# A helical minibinder against a MobA-like NTP transferase domain

An arginine projects from a helix of the target, a MobA-like NTP transferase domain-containing protein from Rhodanobacteraceae. Near this positive charge lie a strand with accessible backbone and loops bearing prolines. A 63-residue minibinder lays two helices across this surface.

Target sequence: MIIGLILAGGLSSRMGEDKALMEVDGVTMLDRTARTLRGLGVDLVAVSGSRPGGIPDRWAGTGPVGGMASAAAVLPDAELVVVPVDMPRLGAEVLMPLLAQRSLPATRWEGHPLPMRLTLNAGTRDALATLMTLTGRERSVSALQARIGTTTLPLDGLDPLFLANCNTPDEWREANA

Starting binder: MTEGYRQILVDQVARLMLLVKRFEEKGEPQSSIQAFKNHRDAAWPTIDEKDQKRAIELFKKLS

Predicted complex (target, then binder):
């Protein structure tokens, strides 16, 4: 079973705005990201964040790992495709290779902790719970990946635009160019 | 709420119904199914009556 998990619980730290509602080509990033996951044929699209149908954060100000830990408390064992809302060019070219490599609990691209494939099971739930007892850099997606074991895919041949993220008004304008 | 997000919620509800049904048909333990039931029941009131009907129709189609 494959669950697409959208990390939609954070504000842009540089913009103070809800990244999930930022638009590219007239479509919100939340809508756009959900369409991408649906097109992969995942069994369920789950949304992390305080919005209708979303999985609310149990811990304020804890970043992506907090969102994953909150989701882990309500999702069953599954393969997760964990995706952010700030990558407007994210598509099957990036996500399908992550799902294909399942020898370790996580799969990511070189230099990019997200998007990732995460096997959700007793071991990875325990790793998330342990991280929630920590603070700062020790509670990062990279720290999770280091604890549980992670396959890192080389960037060779991948168009870097597919993994480009938007953080500033100029970057959002360029994404709409 | 955008129409696109309403469609995400309708799809979410329909697929939670399907996952509950499939797990029950497989004879999975009730505790294993309860997480999906809790998620379905939390998601159901987030959509209005028209969208609840859309979710049921989508669930029937996927079944």
């Amino acid at each position: 079973m494959i669950i697409g998990l959208i990390l939609a619980g954070g504000l842009s730290s540089r913009m103070g705005e809800d990244k999930a509602l930022m638009e590219v080509d007239g479509v919100t990033m939340l809508d756009r990201t959900a369409r991408t996951l649906r097109g992969l044929g995942v069994d369920l699209v789950a949304v992390s964040g305080s919005r209708p149908g979303g999985i609310p954060d149990r811990w304020a100000g804890t970043g992506p790992v907090g969102g994953m830990a909150s989701a882990a408390a309500v999702l069953p064992d599954a393969e997760l495709v964990v995706v952010p809302v700030d990558m407007p060019r994210l598509g099957a070219e990036v996500l399908m290779p992550l799902l294909a490599q399942r020898s370790l609990p996580a799969t990511r691209w070189e230099g990019h902790p997200l998007p990732m494939r995460l096997t959700l099971n007793a071991g990875t739930r325990d790793a998330l719970a342990t991280l929630m007892t920590l603070t700062g850099r020790e509670r990062s997606v990279s720290a999770l990946q280091a604890r549980i074991g992670t396959t890192t895919l080389p960037l060779d041949g991948l168009d870097p635009l597919f993994l480009a993220n938007c953080n500033t008004p100029d970057e959002w304008r360029e994404a709409n160019a | 709420m955008t129409e696109g997000y309403r469609q995400i919620l309708v799809d979410q509800v329909a697929r939670l119904m399907l996952l509950v049904k499939r797990f029950e048909e497989k004879g999975e333990p009730q505790s294993s199914i309860q997480a999906f039931k809790n998620h379905r029941d939390a998601a159901w009131p987030t959509i209005d009556e028209k969208d609840q009907k859309r979710a049921i129709e989508l669930f029937k189609k996927l079944s």

The structures and effects on binding described here are all computed, so they are plausible estimates rather than measurements. Each round edits the current lead, the best binder so far.

## The first helix and its surroundings

Round 1 combines Y5R and I8L. Binder Y5 rests against target L30, R51 and P52, and hydrogen-bonds with D31 and the backbone of P52, while binder I8 touches target A34. Against the target, the variant is predicted to perform far worse than the starting design. It has no reliable placement, perhaps because arginine cannot replace the ring's packing, though either edit could be responsible.

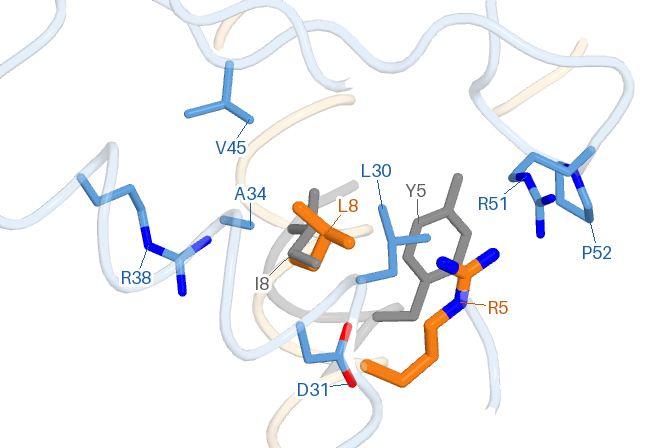
Y5R and I8L near target L30, D31, A34 and P52, with old side chains gray, new ones orange and target residues blue. Here and below, any dashes link polar atoms that lie close in one sampled model; some don't hold up in repeat predictions, and the text doesn't count them.

Round 2 makes I8K, L19F and T46Q, at positions touching target A34, L44 and P52, respectively. On a quick computed pass, the trio seems to hurt binding badly. No dependable complex emerges, so contacts cannot tell the three effects apart.

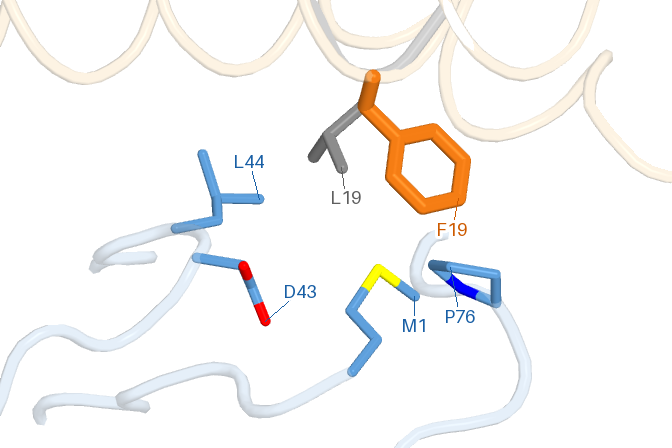
L19F, overlaid on the earlier design's pose, beside target M1, D43 and L44.

Round 3 tries R15E. Binder R15 lies against target R38, one positive charge beside another. According to the prediction, the variant binds better than the current lead, and R15E is carried forward. E15 meets target L44 and hydrogen-bonds to the backbone of V45, while binder I8 gains target L30. Relief of charge repulsion probably contributes, and later leads also show a salt bridge between E15 and target R38.

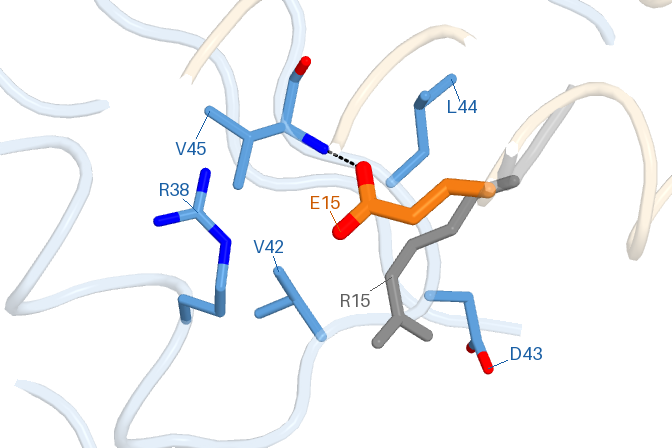
R15E among target R38, L44 and V45.

Round 4 pairs Y5V with I8L, replacing the tyrosine beside target P52 and the isoleucine that now touches target L30 and A34. Introducing them sharply decreases predicted affinity. The binder's position becomes uncertain. Valine may be too short to stand in for the ring, but I8L is shared with round 1 and could also be at fault.

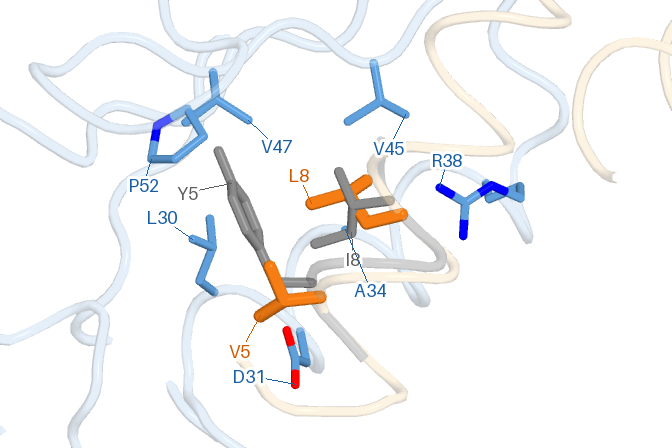
Y5V and I8L, overlaid on the earlier design's pose, near target L30, A34 and P52.

## The second helix and the nonpolar patch

Round 5 brings S32A and H39F. Binder S32 grazes target P76, and binder H39 leans on target I55. Taken together, the edits may well give tighter binding, the prediction suggests, and both join the lead.

F39 nestles among target L44, A46, I55, V74 and L75, whereas A32 still only brushes P76. Binder L9 and F36 gain target G53 and I3, respectively, and binder Q12 moves its hydrogen bond from the backbone of target V45 to that of G53. A phenyl ring plausibly suits this greasy patch better than polar histidine, although neither edit is tested alone.

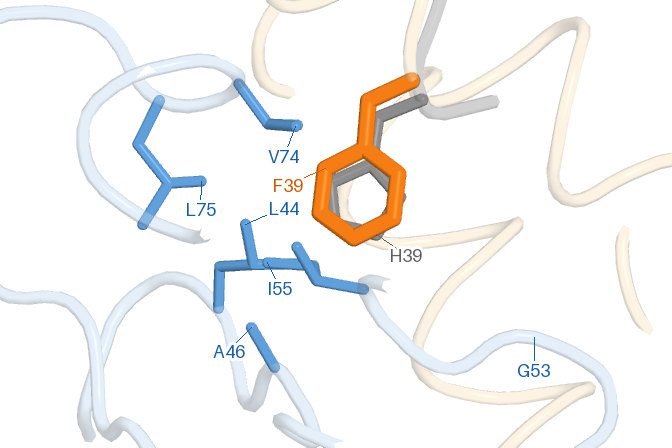
H39F with target L44, A46, I55, V74 and L75.

Round 6 applies M1L, I8V and F39I. The binder's M1 touches target P52, its I8 touches target L30 and A34, and its F39 occupies the nonpolar patch. Against the target, this variant performs worse in the prediction than the current lead. L1 keeps P52 and V8 trades L30 for D31, but I39 only skims V74 and L75. The shorter, branched side chain probably leaves the patch underfilled, though the other edits may contribute.

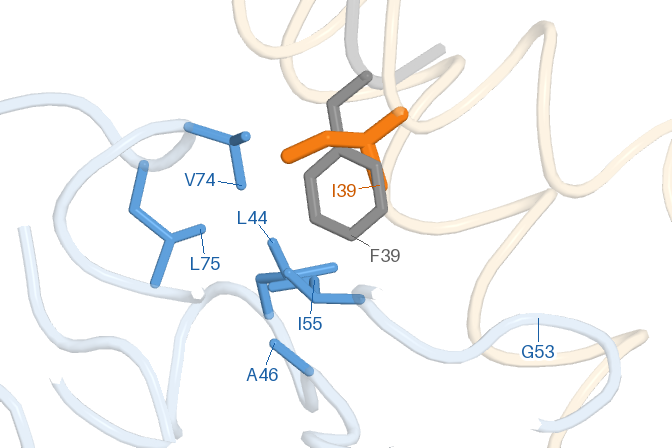
F39I facing target L44, I55, V74 and L75.

Round 7 tests A35L, where the binder's alanine sits against target P76. At a first computed look, it seems binding-neutral, and the lead is unchanged. L35 keeps P76 and reaches target V74, but binder F39 loses V74. One side chain appears simply to take over another's contact.

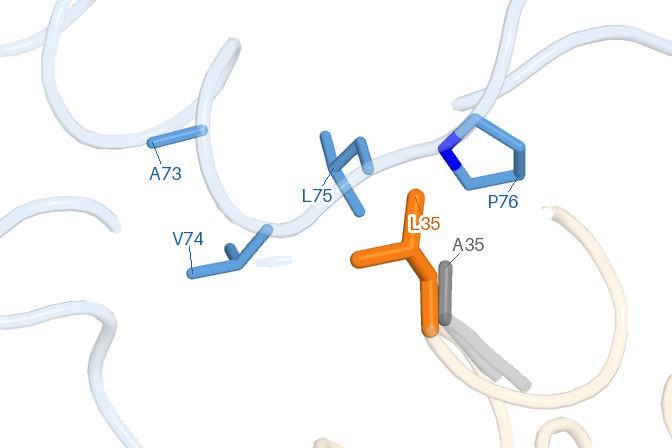
A35L beside target V74, L75 and P76.

Round 8 makes A32F, enlarging a residue that scarcely reaches target P76. According to the prediction, the variant binds far worse than the current lead. F32 does settle against P76, but binder L19, F36 and F39 lose target L44, I3 and V74, respectively. Bulk at this edge may lever the helices away from their other partners.

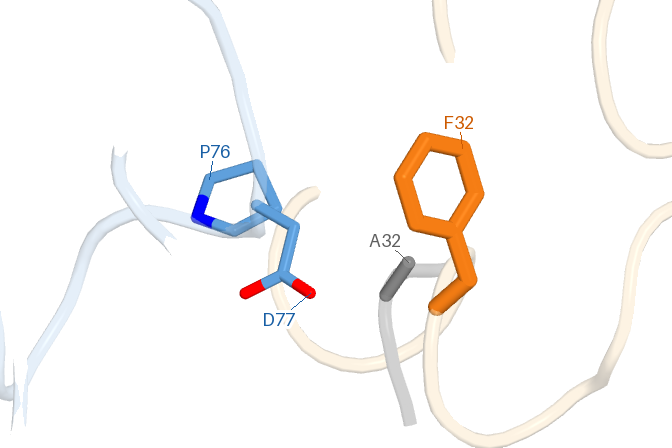
A32F next to target P76 and D77.

## The target's helix and strand edge

Round 9 combines I8F, at the contact with target L30 and A34, and A32S, at the fringe of target P76. Introducing the pair decreases modelled affinity. F8 touches target A34, R38, V45 and V47, with a backbone hydrogen bond to R38, and S32 rests on P76. Meanwhile binder L9 and T46 lose target G53. The contacts do not clearly explain the decline, but they show that a residue can touch more of the target without improving the design.

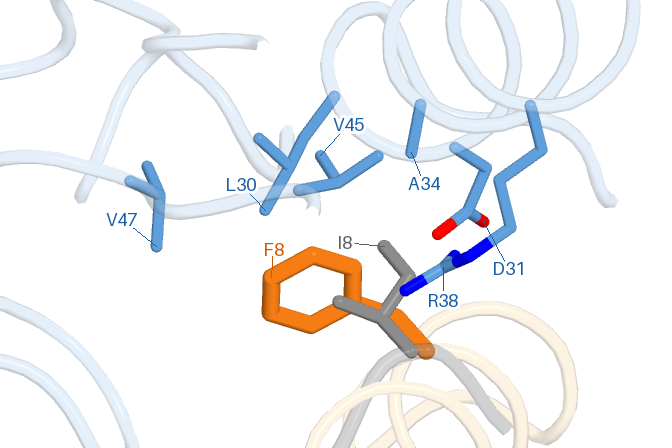
I8F among target A34, R38, V45 and V47.

Round 10 tries Q12W, replacing the glutamine that hydrogen-bonds to the backbone of target G53. Taken alone, this edit is expected to make binding much weaker. No trustworthy bound arrangement is found. Tryptophan is probably too bulky here and cannot reproduce the slender amide's bonding geometry.

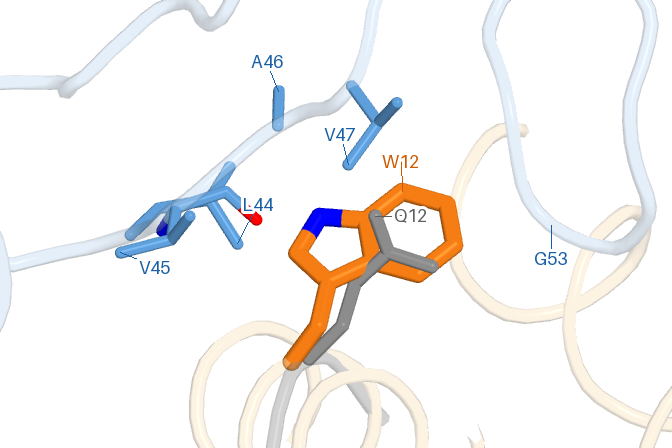
Q12W, overlaid on the earlier design's pose, near target V45, A46 and G53.

Round 11 joins Y5N with D11L. Binder Y5 spans target L30, R51 and P52, and binder D11 forms a salt bridge with target R38. Against the target, the variant's computed performance is far below the current lead's. The binder cannot be placed with confidence. Removing either the aromatic surface or the charge pair could account for this.

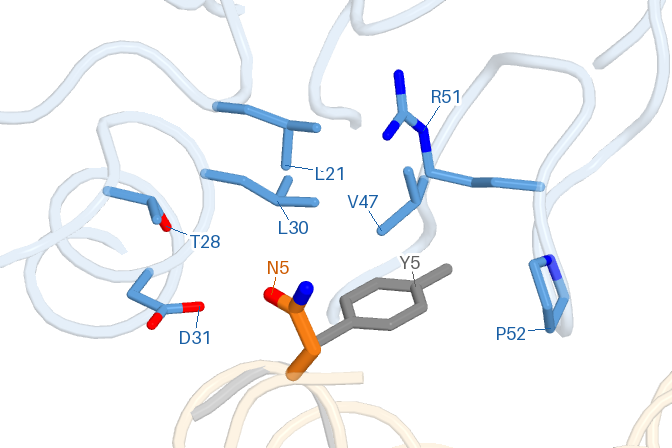
Y5N, overlaid on the earlier design's pose, with target L30, D31, R51 and P52.

## Across both binder helices

Round 12 makes D11E, E15R and F36L. Both binder acids pair with target R38, E15 also engages target L44 and V45, and binder F36 covers target M1, I3 and P76. In a quick reading of the prediction, the set seems binding-neutral, and it is not adopted. E11 keeps the salt bridge, R15 only grazes target D43 and L44, and L36 retains just P76.

The result is surprising after round 3. This time binder R15 does not press against target R38, so its cost may depend on its neighbours, or the accompanying edits may offset it.

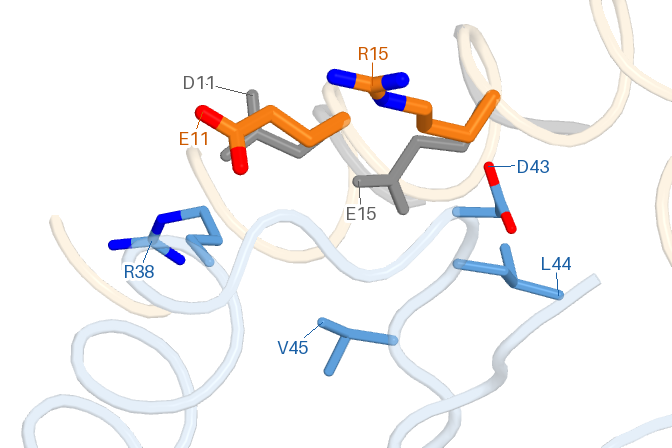
D11E and E15R near target R38, D43 and L44.

Round 13 applies G4S, Y5F and F36V. Binder G4 lightly touches target D31, binder Y5 hydrogen-bonds to the backbone of target P52, and binder F36 lies on target M1, I3 and P76. According to the prediction, the variant binds far worse than the current lead. It finds no convincing docking position. Phenylalanine keeps the ring but lacks the hydroxyl, which suggests that the hydrogen bond matters, although the other edits prevent a firm conclusion.

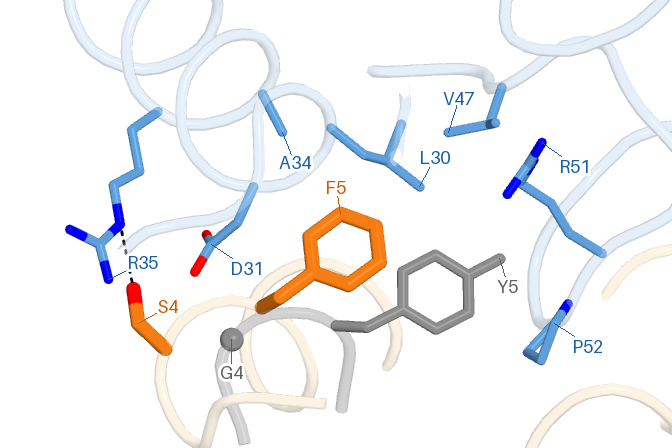
G4S and Y5F beside target L30, D31, R51 and P52.

Round 14 brings I8N, F36L and I47M. Binder I8 touches target L30 and A34, binder F36 touches target M1, I3 and P76, and binder I47 is a loop residue without a consistent partner. Introducing these edits increases predicted affinity, and all three are carried forward.

N8 hydrogen-bonds to target R38, L36 keeps only P76, and M47 likewise makes no lasting contact. Binder T2 gains a hydrogen bond to target D31, while binder L9 and T46 lose target G53. A small amide may complement the arginine better than a hydrocarbon does, but the gain belongs to the set as a whole.

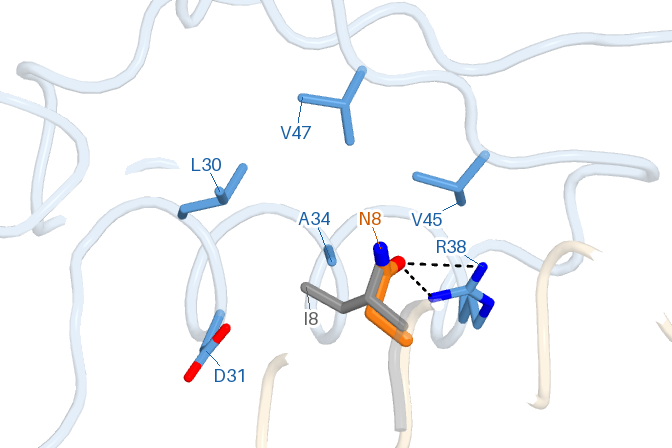
I8N with target L30, A34 and R38.

Round 15 combines D11E, L16I and A43H. The original residues respectively pair with target R38, lie against L44 and brush G53. Taken together, the edits may well leave the variant binding far less tightly, by the computed estimate. E11 and I16 keep their partners, and H43 presses on G53. However, binder T2 and Y5 lose their hydrogen bonds with target D31, and binder L9 loses target P52. Altered bulk may shift the binder enough to loosen its N-terminal end.

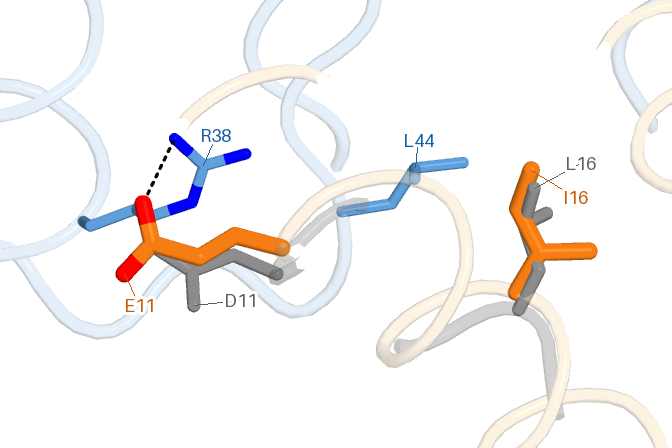
D11E and L16I beside target R38 and L44.

## Along the length of the first helix

Round 16 makes N8E, L16S and L19Y. Binder N8 hydrogen-bonds to target R38, both leucines touch target L44, and L19 also reaches target M1 and D43. Against the target, the variant is predicted to fare far worse than the current lead. Its bound position is unresolved. Disrupting the nonpolar cover over L44 is a plausible cause, but no edit is isolated.

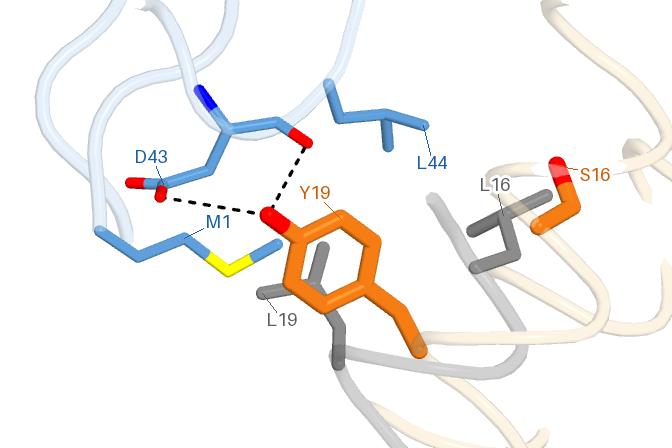
L16S and L19Y near target M1, D43 and L44.

Round 17 tries Y5L, E15D and R22Y. Binder Y5 sits between target L30 and P52, binder E15 links target R38 to the strand at L44 and V45, and binder R22 just reaches target D43. On a quick computed pass, the combination seems to hurt binding severely. There is no reliable complex to inspect. Leucine lacks tyrosine's ring and hydroxyl, and aspartate may be too short to reach both the arginine and the strand.

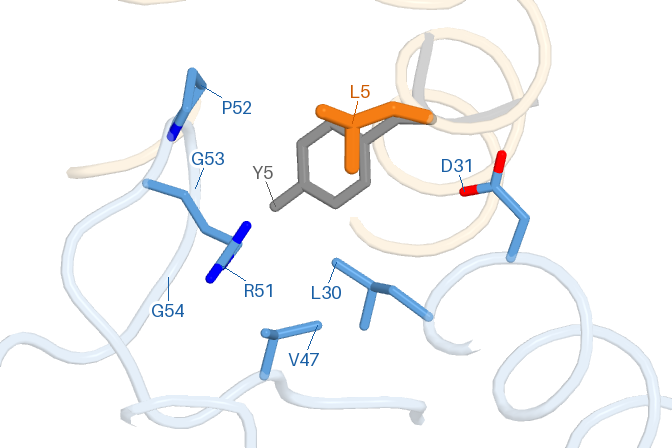
Y5L, overlaid on the earlier design's pose, among target L30, D31, R51 and P52.

## The whole interface

The best design is the lead from round 14, carrying I8N, R15E, S32A, F36L, H39F and I47M. It is predicted to bind far better than the starting design, and its interface is modelled with confidence.

Final binder: MTEGYRQNLVDQVAELMLLVKRFEEKGEPQSAIQALKNFRDAAWPTMDEKDQKRAIELFKKLS

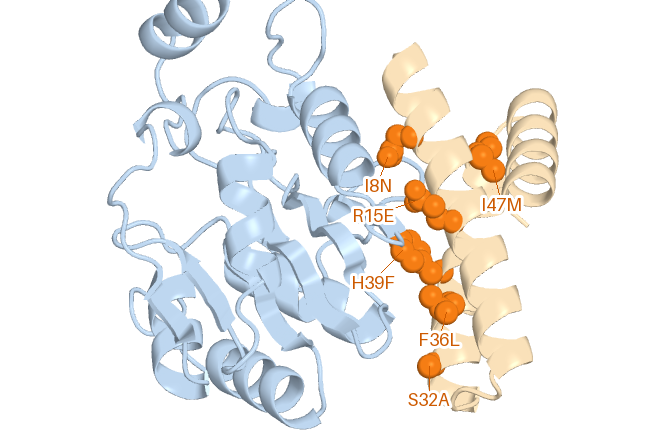
The final complex, with the target pale blue, the binder pale orange and side chains that differ from the start as orange spheres.

The predictions favor polar and acidic partners around target R38: asparagine at binder position 8, an acid at 11 and glutamate at 15. They favor glutamine at 12 for bonding to the target's backbone, and phenylalanine at 39 for the patch formed by target L44, A46, I55, V74 and L75. Leucines at binder positions 16 and 19 cover target L44, while alanine at 35 and leucine at 36 suffice against target P76.

Tyrosine at binder position 5 appears worth keeping for its packing and hydrogen bonding at target P52. Every variant without it fares far worse in the predictions, although each also carries other edits.

The clearest things to avoid are tryptophan at binder position 12, phenylalanine at 32 and a positive charge pressed against target R38. On this surface, the predictions favor side chains that match the local chemistry while leaving both helices seated.